How does a small helical protein grip a surface that mixes charge with grease? The target, a tail assembly chaperone, presents a largely helical site where arginines and acidic residues lie among nonpolar side chains, and a 69-residue minibinder has to accommodate them all. Every structure and binding effect described here comes from computation, not from experiment.

Target sequence: MANTNRRGANTTPEDDAASTTDEPDLDKATVELKWAGLTFTIPKRRGRWPVSALRDFARGRNYEAVVTLIGGEKPWQKLAEKCPTGDAFDEFLDYVRGVIEKECVL

Starting binder: SREEALRRLKAVYNLYSNIGAFRMRLEKIIRKNKGGGEAAEAAKATIAQLDKMLDDIDAEHERVLKELA

Co-folded model of the target and the binder:
Amino acid sequence: MANTNRRGANTTPEDDAASTTDEPDLDKATVELKWAGLTFTIPKRRGRWPVSALRDFARGRNYEAVVTLIGGEKPWQKLAEKCPTGDAFDEFLDYVRGVIEKECVL
Amino acid sequence: SREEALRRLKAVYNLYSNIGAFRMRLEKIIRKNKGGGEAAEAAKATIAQLDKMLDDIDAEHERVLKELA
């Protein structure tokens, strides 16, 4: 009975984070992706991502999804210079997934 | 109703988002195992199930968009 309930409650809901008055508008909030000396800005709310990027990620079209999410061909060209191989791009995708899990919300 | 259709649309987009995140994890498992072995085969089978779910989710997406048109 005792400790299990408190640990679960402490780690699951984000109740207090949603109540901060310093967050001006969650719908306009952004998250920075910082990797290999590059910075990209994406919406914090996944509901603000282009639908095509959401569908492309779901179908495993990761290149198309990333191009759309980071803002098109110009940001993509900079990323491509730092990802000369498929393994490098897979490392970037692992980084992005981690940031999304920690920082982005629905 | 329009309100119900909008709630369903949001649910569709949440499913795409969640499936995308899950798929990336499964793809990482496959890469870590060099595409083979029991863990990689299980991940591939799970991806095949996600693709079947996505066919249904795509159909729901189209239906909701028609209701909102």

The binder's first helix supplies most of the contacts, while its second lies beside the target's Ala58 and Arg59. All mutations are in the binder, and each mutant is built from and compared with the best design so far.

Does the pair Y13L and R25Q help or hurt?

Result: Neither, by prediction. Leucine covers the target's Val51 and Leu54 as tyrosine did. Glutamine still rests on the target's Arg97, giving up a salt bridge to its Glu101 but also removing a clash of positive charges, so the two effects may cancel. The starting design stays.

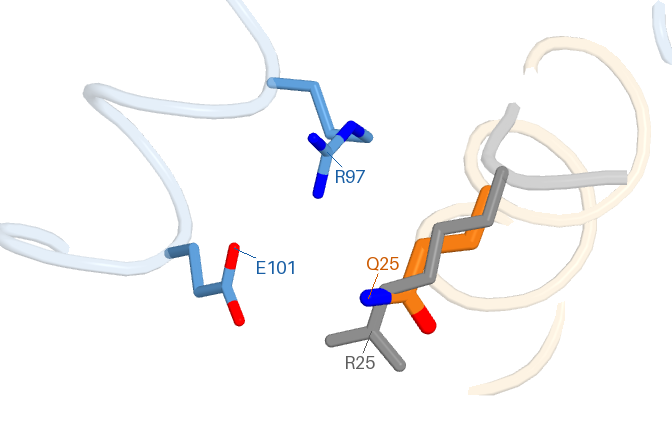
R25Q beside the target's Arg97 and Glu101, with the old side chain gray, the new one orange and target residues blue. The close-ups each come from a single predicted structure, whose polar contacts are dashed; the text follows the consensus of the predictions, so the two can differ.

Do R23D and L54G together do anything to binding?

Result: Yes, they are predicted to weaken it greatly. The binder's Arg23 hydrogen-bonded to the backbone of the target's Ala58 and Arg59, whereas the short aspartate only grazes that area. Glycine makes a backbone hydrogen bond to Arg59 but loses leucine's packing against both residues. Either mutation could be responsible, and neither is kept.

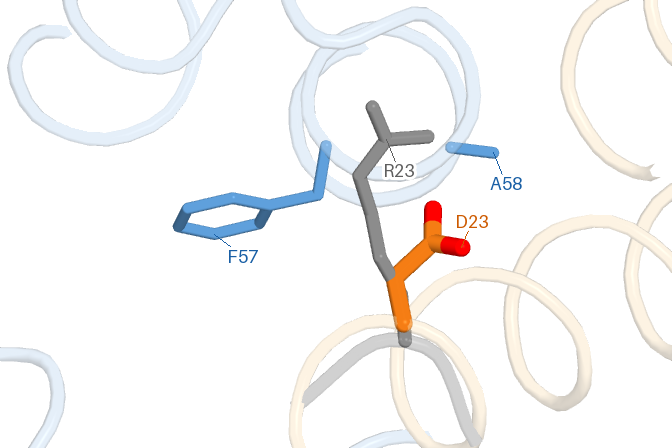
R23D near the target's Phe57 and Ala58, with the old binder laid onto the new pose.

Is binding enhanced by R23Q alone?

Result: No, predicted binding is diminished. Glutamine merely brushes the target's Phe57 through Gly60, and the arginine's backbone hydrogen bonds disappear. Being polar is apparently not enough: arginine's reach and its several hydrogen-bond donors seem to suit this spot. Arginine stays.

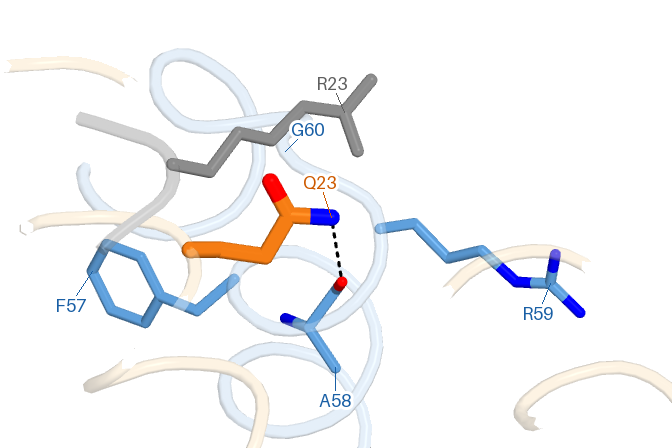
R23Q with the target's Phe57, Ala58, Arg59 and Gly60.

Does combining S17D with L54Q help or hurt?

Result: It hurts badly in the model. Aspartate turns serine's hydrogen bond with the target's Arg46 into a salt bridge. Glutamine retains leucine's contacts and adds a hydrogen bond to the backbone of the target's Arg55, although the binder's Asp51 loses its bridge to the target's Arg59. These contacts do not explain so large a drop; stripping water from the new polar groups may be costly. The pair is discarded.

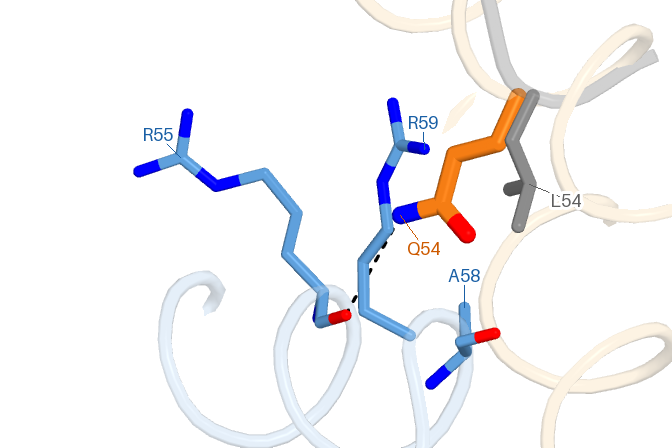
L54Q with the target's Arg55, Ala58 and Arg59.

Do I19L and D51N change binding at all?

Result: Not really, the prediction is neutral. Leucine sits more loosely on the target's Ala58 than isoleucine did, and asparagine gives up the salt bridge to its Arg59. The binder's Asp55 and Asp58 still pair with that arginine, which probably cushions the loss. The starting design stands.

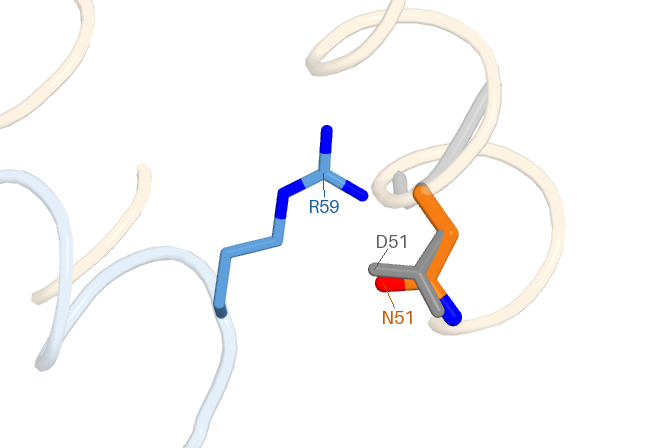
D51N beside the target's Arg59.

Is binding enhanced by the R23Y mutant?

Result: No, computed binding is sharply diminished. Tyrosine lies against the target's Ala58, Arg59 and Gly60 but makes neither of arginine's backbone hydrogen bonds. Covering this surface seems a poor substitute for bonding to it, and the mutant is dropped.

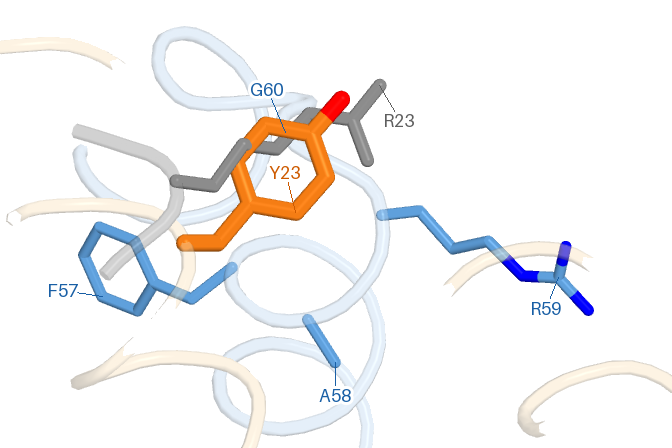
R23Y with the target's Phe57, Ala58, Arg59 and Gly60.

Does A21P with R23W help or hurt?

Result: It is predicted to hurt a great deal. Like tyrosine, tryptophan covers the target's Ala58 through Gly60 without the hydrogen bonds. Proline contacts the target's Glu101, where alanine only skimmed its Arg97, but it lacks a backbone NH and may strain the first helix. The blame cannot be divided, and both are set aside.

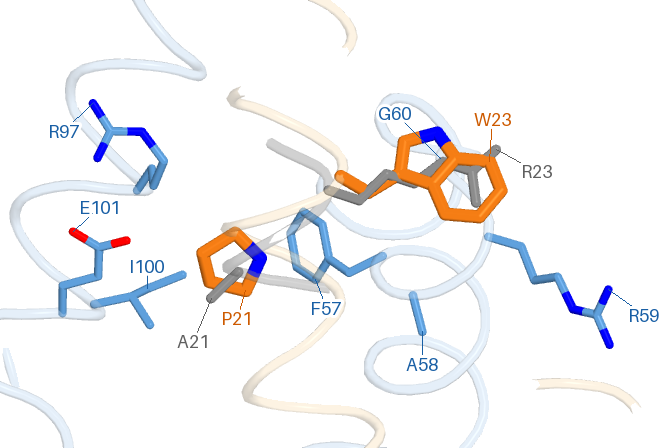
R23W and A21P with the target's Phe57 through Gly60, Arg97, Ile100 and Glu101.

Do D51N and D55G do anything to binding?

Result: Not really, modelled binding is about the same. Both positions lose their salt bridges to the target's Arg59, leaving the one from the binder's Asp58. This arginine appears to have had more acidic partners than it needs. The starting design remains the best so far.

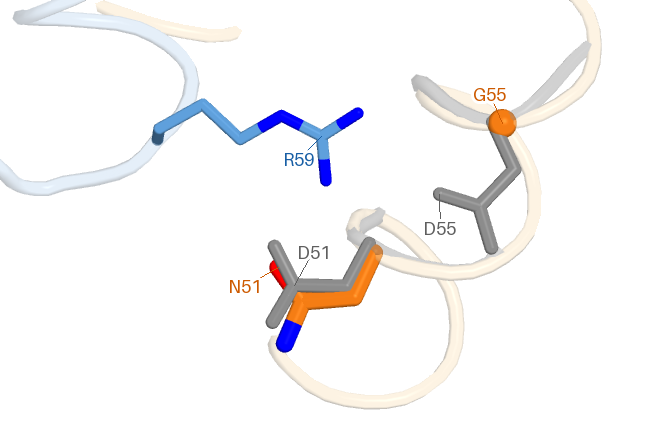
D51N and D55G near the target's Arg59, with the old binder laid onto the new pose.

Is binding enhanced by N14D together with S17A?

Result: Yes, predicted binding is enhanced. Aspartate touches the target's Leu106 as asparagine did, and may add attraction to an arginine-rich site. Alanine replaces serine's hydrogen bond to the target's Arg46 with simple packing, and it also favors a helix. Neither mutation can claim the credit alone. Both are carried forward in the new best design so far.

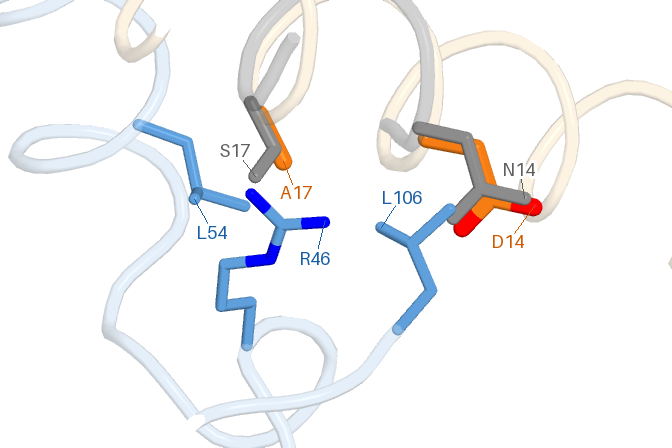
S17A and N14D with the target's Arg46, Leu54 and Leu106.

Does Y16W with D58E help or hurt?

Result: Neither, in the model. Tryptophan lies on the target's Leu54, Arg55 and Ala58 just as tyrosine did, and glutamate preserves aspartate's salt bridge to its Arg59. Each swap conserves the chemistry, and neither is adopted.

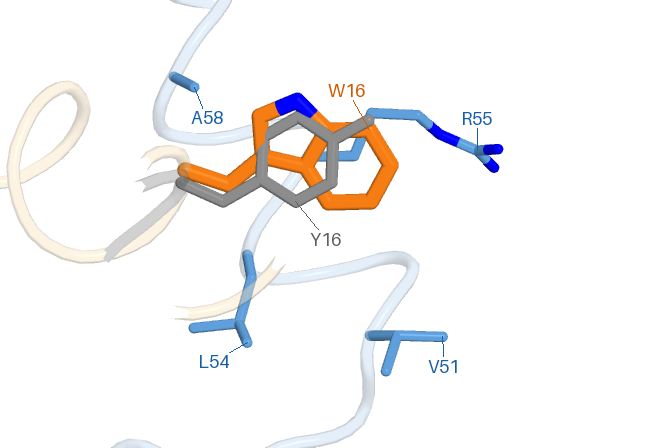
Y16W with the target's Val51, Leu54, Arg55 and Ala58.

Does Y16W do anything on its own?

Result: Not really, it is predicted to be neutral. The larger ring meets the same target residues, so this patch seems to accept either aromatic without rewarding extra size. Tyrosine stays.

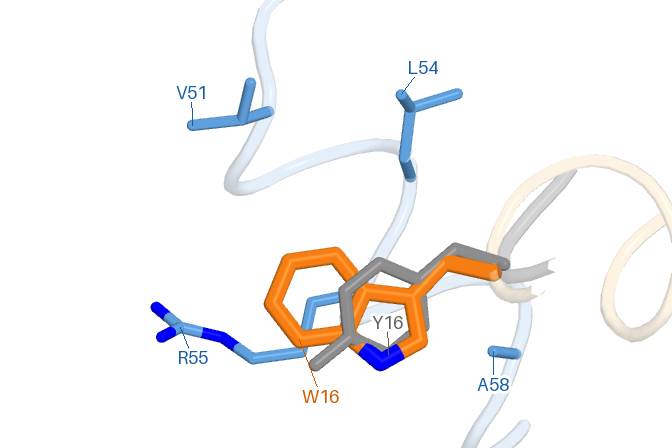
The single mutation Y16W with the target's Val51, Leu54, Arg55 and Ala58.

Is binding enhanced by the D14G and E27L mutant?

Result: No, it is expected to be diminished. Glycine loses most of aspartate's contact with the target's Leu106 and may loosen the helix. Leucine cannot make glutamate's hydrogen bond to the target's Asn62. Either loss could matter, and the mutant is not kept.

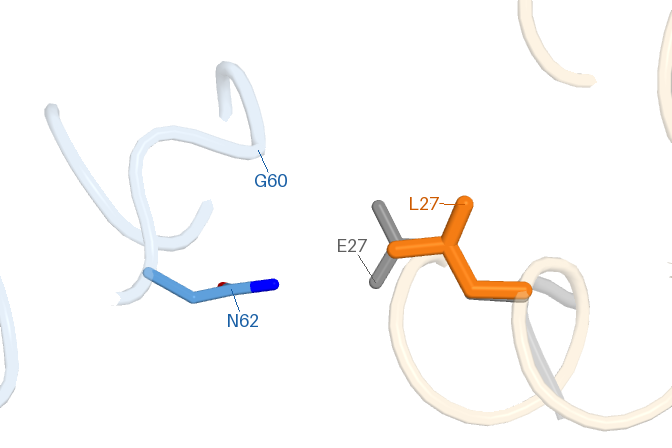
E27L near the target's Gly60 and Asn62.

Does Y13R with E27V help or hurt?

Result: It hurts, by prediction. Arginine still reaches the target's Val51, but brings positive charge to a nonpolar spot. Valine makes no lasting contact with the target, so the hydrogen bond to its Asn62 is lost again. That shared loss casts suspicion on binder position 27 without isolating it. Both mutations are dropped.

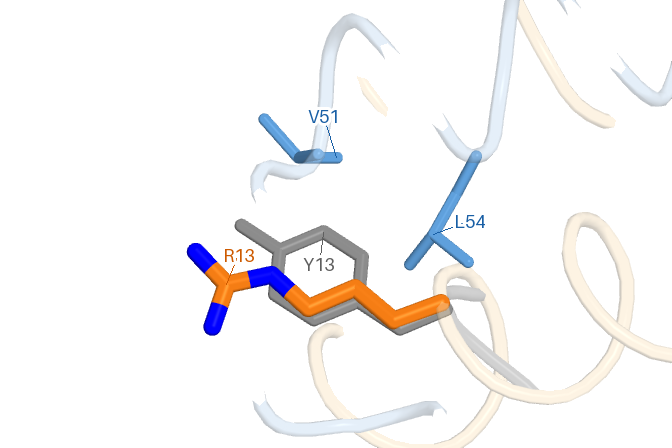
Y13R with the target's Val51 and Leu54.

Does N18Q do anything to binding at all?

Result: Yes, it is predicted to strengthen it. In the best design so far, the binder's Asn18 hydrogen-bonds to the target's Arg46; glutamine, one methylene longer, leans on the target's Leu106 instead. The binder's Ala21 now meets the target's Arg46, its Met24 moves from the target's Leu93 to Ile100, and its Lys28 leaves the target's Asp94 to pair with Glu101. The gain may come from this reseating of the helix. This mutant becomes the best design so far.

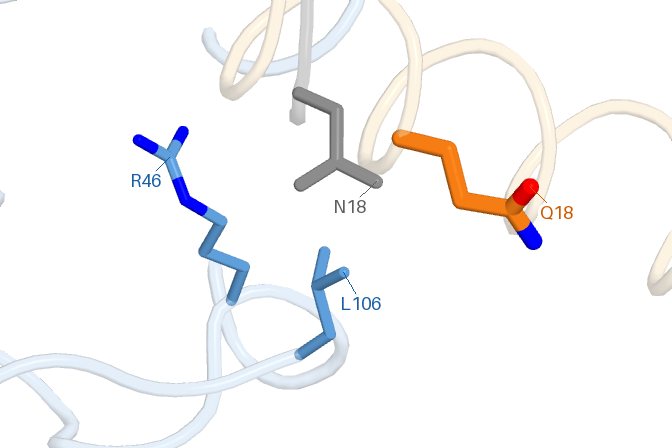
N18Q with the target's Arg46 and Leu106.

Is binding enhanced by E27H?

Result: No, modelled binding is diminished. Histidine hydrogen-bonds to the target's Asp90 instead of Asn62, and the new contacts made by the binder's Ala21, Met24 and Lys28 are undone. Together with the leucine and valine mutants, this suggests that glutamate's link to Asn62 helps hold the helix in place. Glutamate stays.

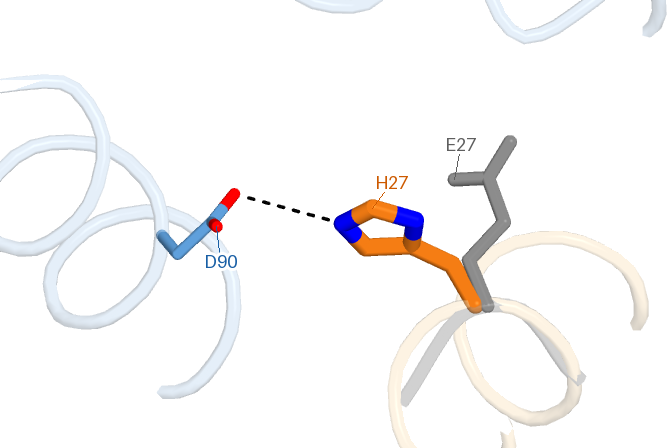
E27H near the target's Asp90, with the old binder laid onto the new pose.

Does the reversion A17S help or hurt?

Result: It hurts predicted binding. Both side chains make only light contact with the target's Arg46, Leu54 and Leu106, and the binder's Ala21 loses its contact with Arg46. Serine does not recover its original hydrogen bond, so its hydroxyl may be a cost with no return. Alanine is preferred in this background and is retained.

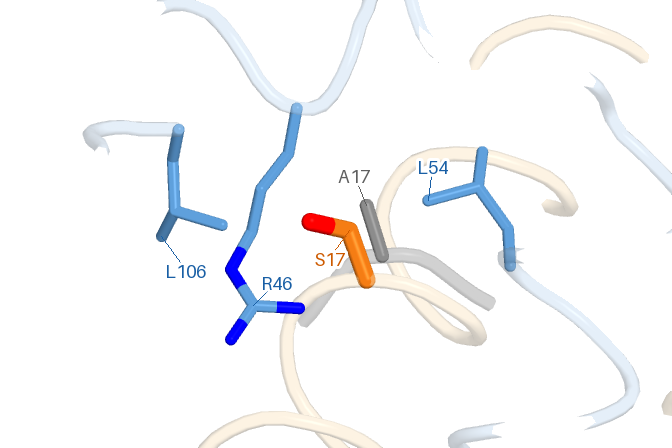
A17S with the target's Arg46, Leu54 and Leu106.

The best design overall carries N14D, S17A and N18Q. It is predicted to bind far better than the starting design, with a confidently modelled interface.

Final binder: SREEALRRLKAVYDLYAQIGAFRMRLEKIIRKNKGGGEAAEAAKATIAQLDKMLDDIDAEHERVLKELA

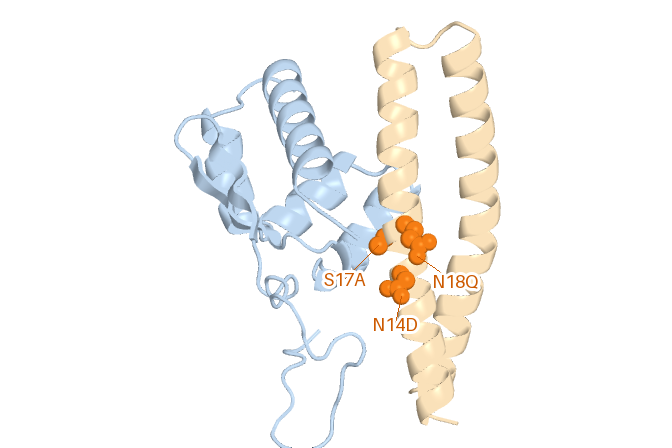
The whole final complex, with the target pale blue, the binder pale orange and the side chains that differ from the start as orange spheres.

What, then, does this target want? The predictions favor arginine at binder position 23, bonded to the backbone of the target's Ala58 and Arg59, and glutamate at 27, bonded to the target's Asn62. Near the target's Arg46 and Leu106, they favor a small nonpolar alanine at 17 and glutamine at 18; aspartate at 14 accompanies these, though its own contribution is unresolved.

The modelled packing rests on the binder's Tyr13 against the target's Val51, an aromatic at 16 against the target's Leu54 and Arg55, and the binder's Met24 against the target's Phe57, Arg97 and Ile100. The binder's Ile19 and Leu54 cover the target's Ala58, and its Lys28 pairs with the target's Glu101. Acids on the second helix complement the target's Arg59, but those at binder positions 51 and 55 appear dispensable.

Above all, the predictions argue against replacing the binder's Arg23 or Glu27, or restoring serine at 17. Aspartate at 17, glycine or glutamine at 54, proline at 21, glycine at 14 and arginine at 13 also deserve caution, though each appears only within a losing pair. An added salt bridge or a larger ring is no guarantee of better predicted binding.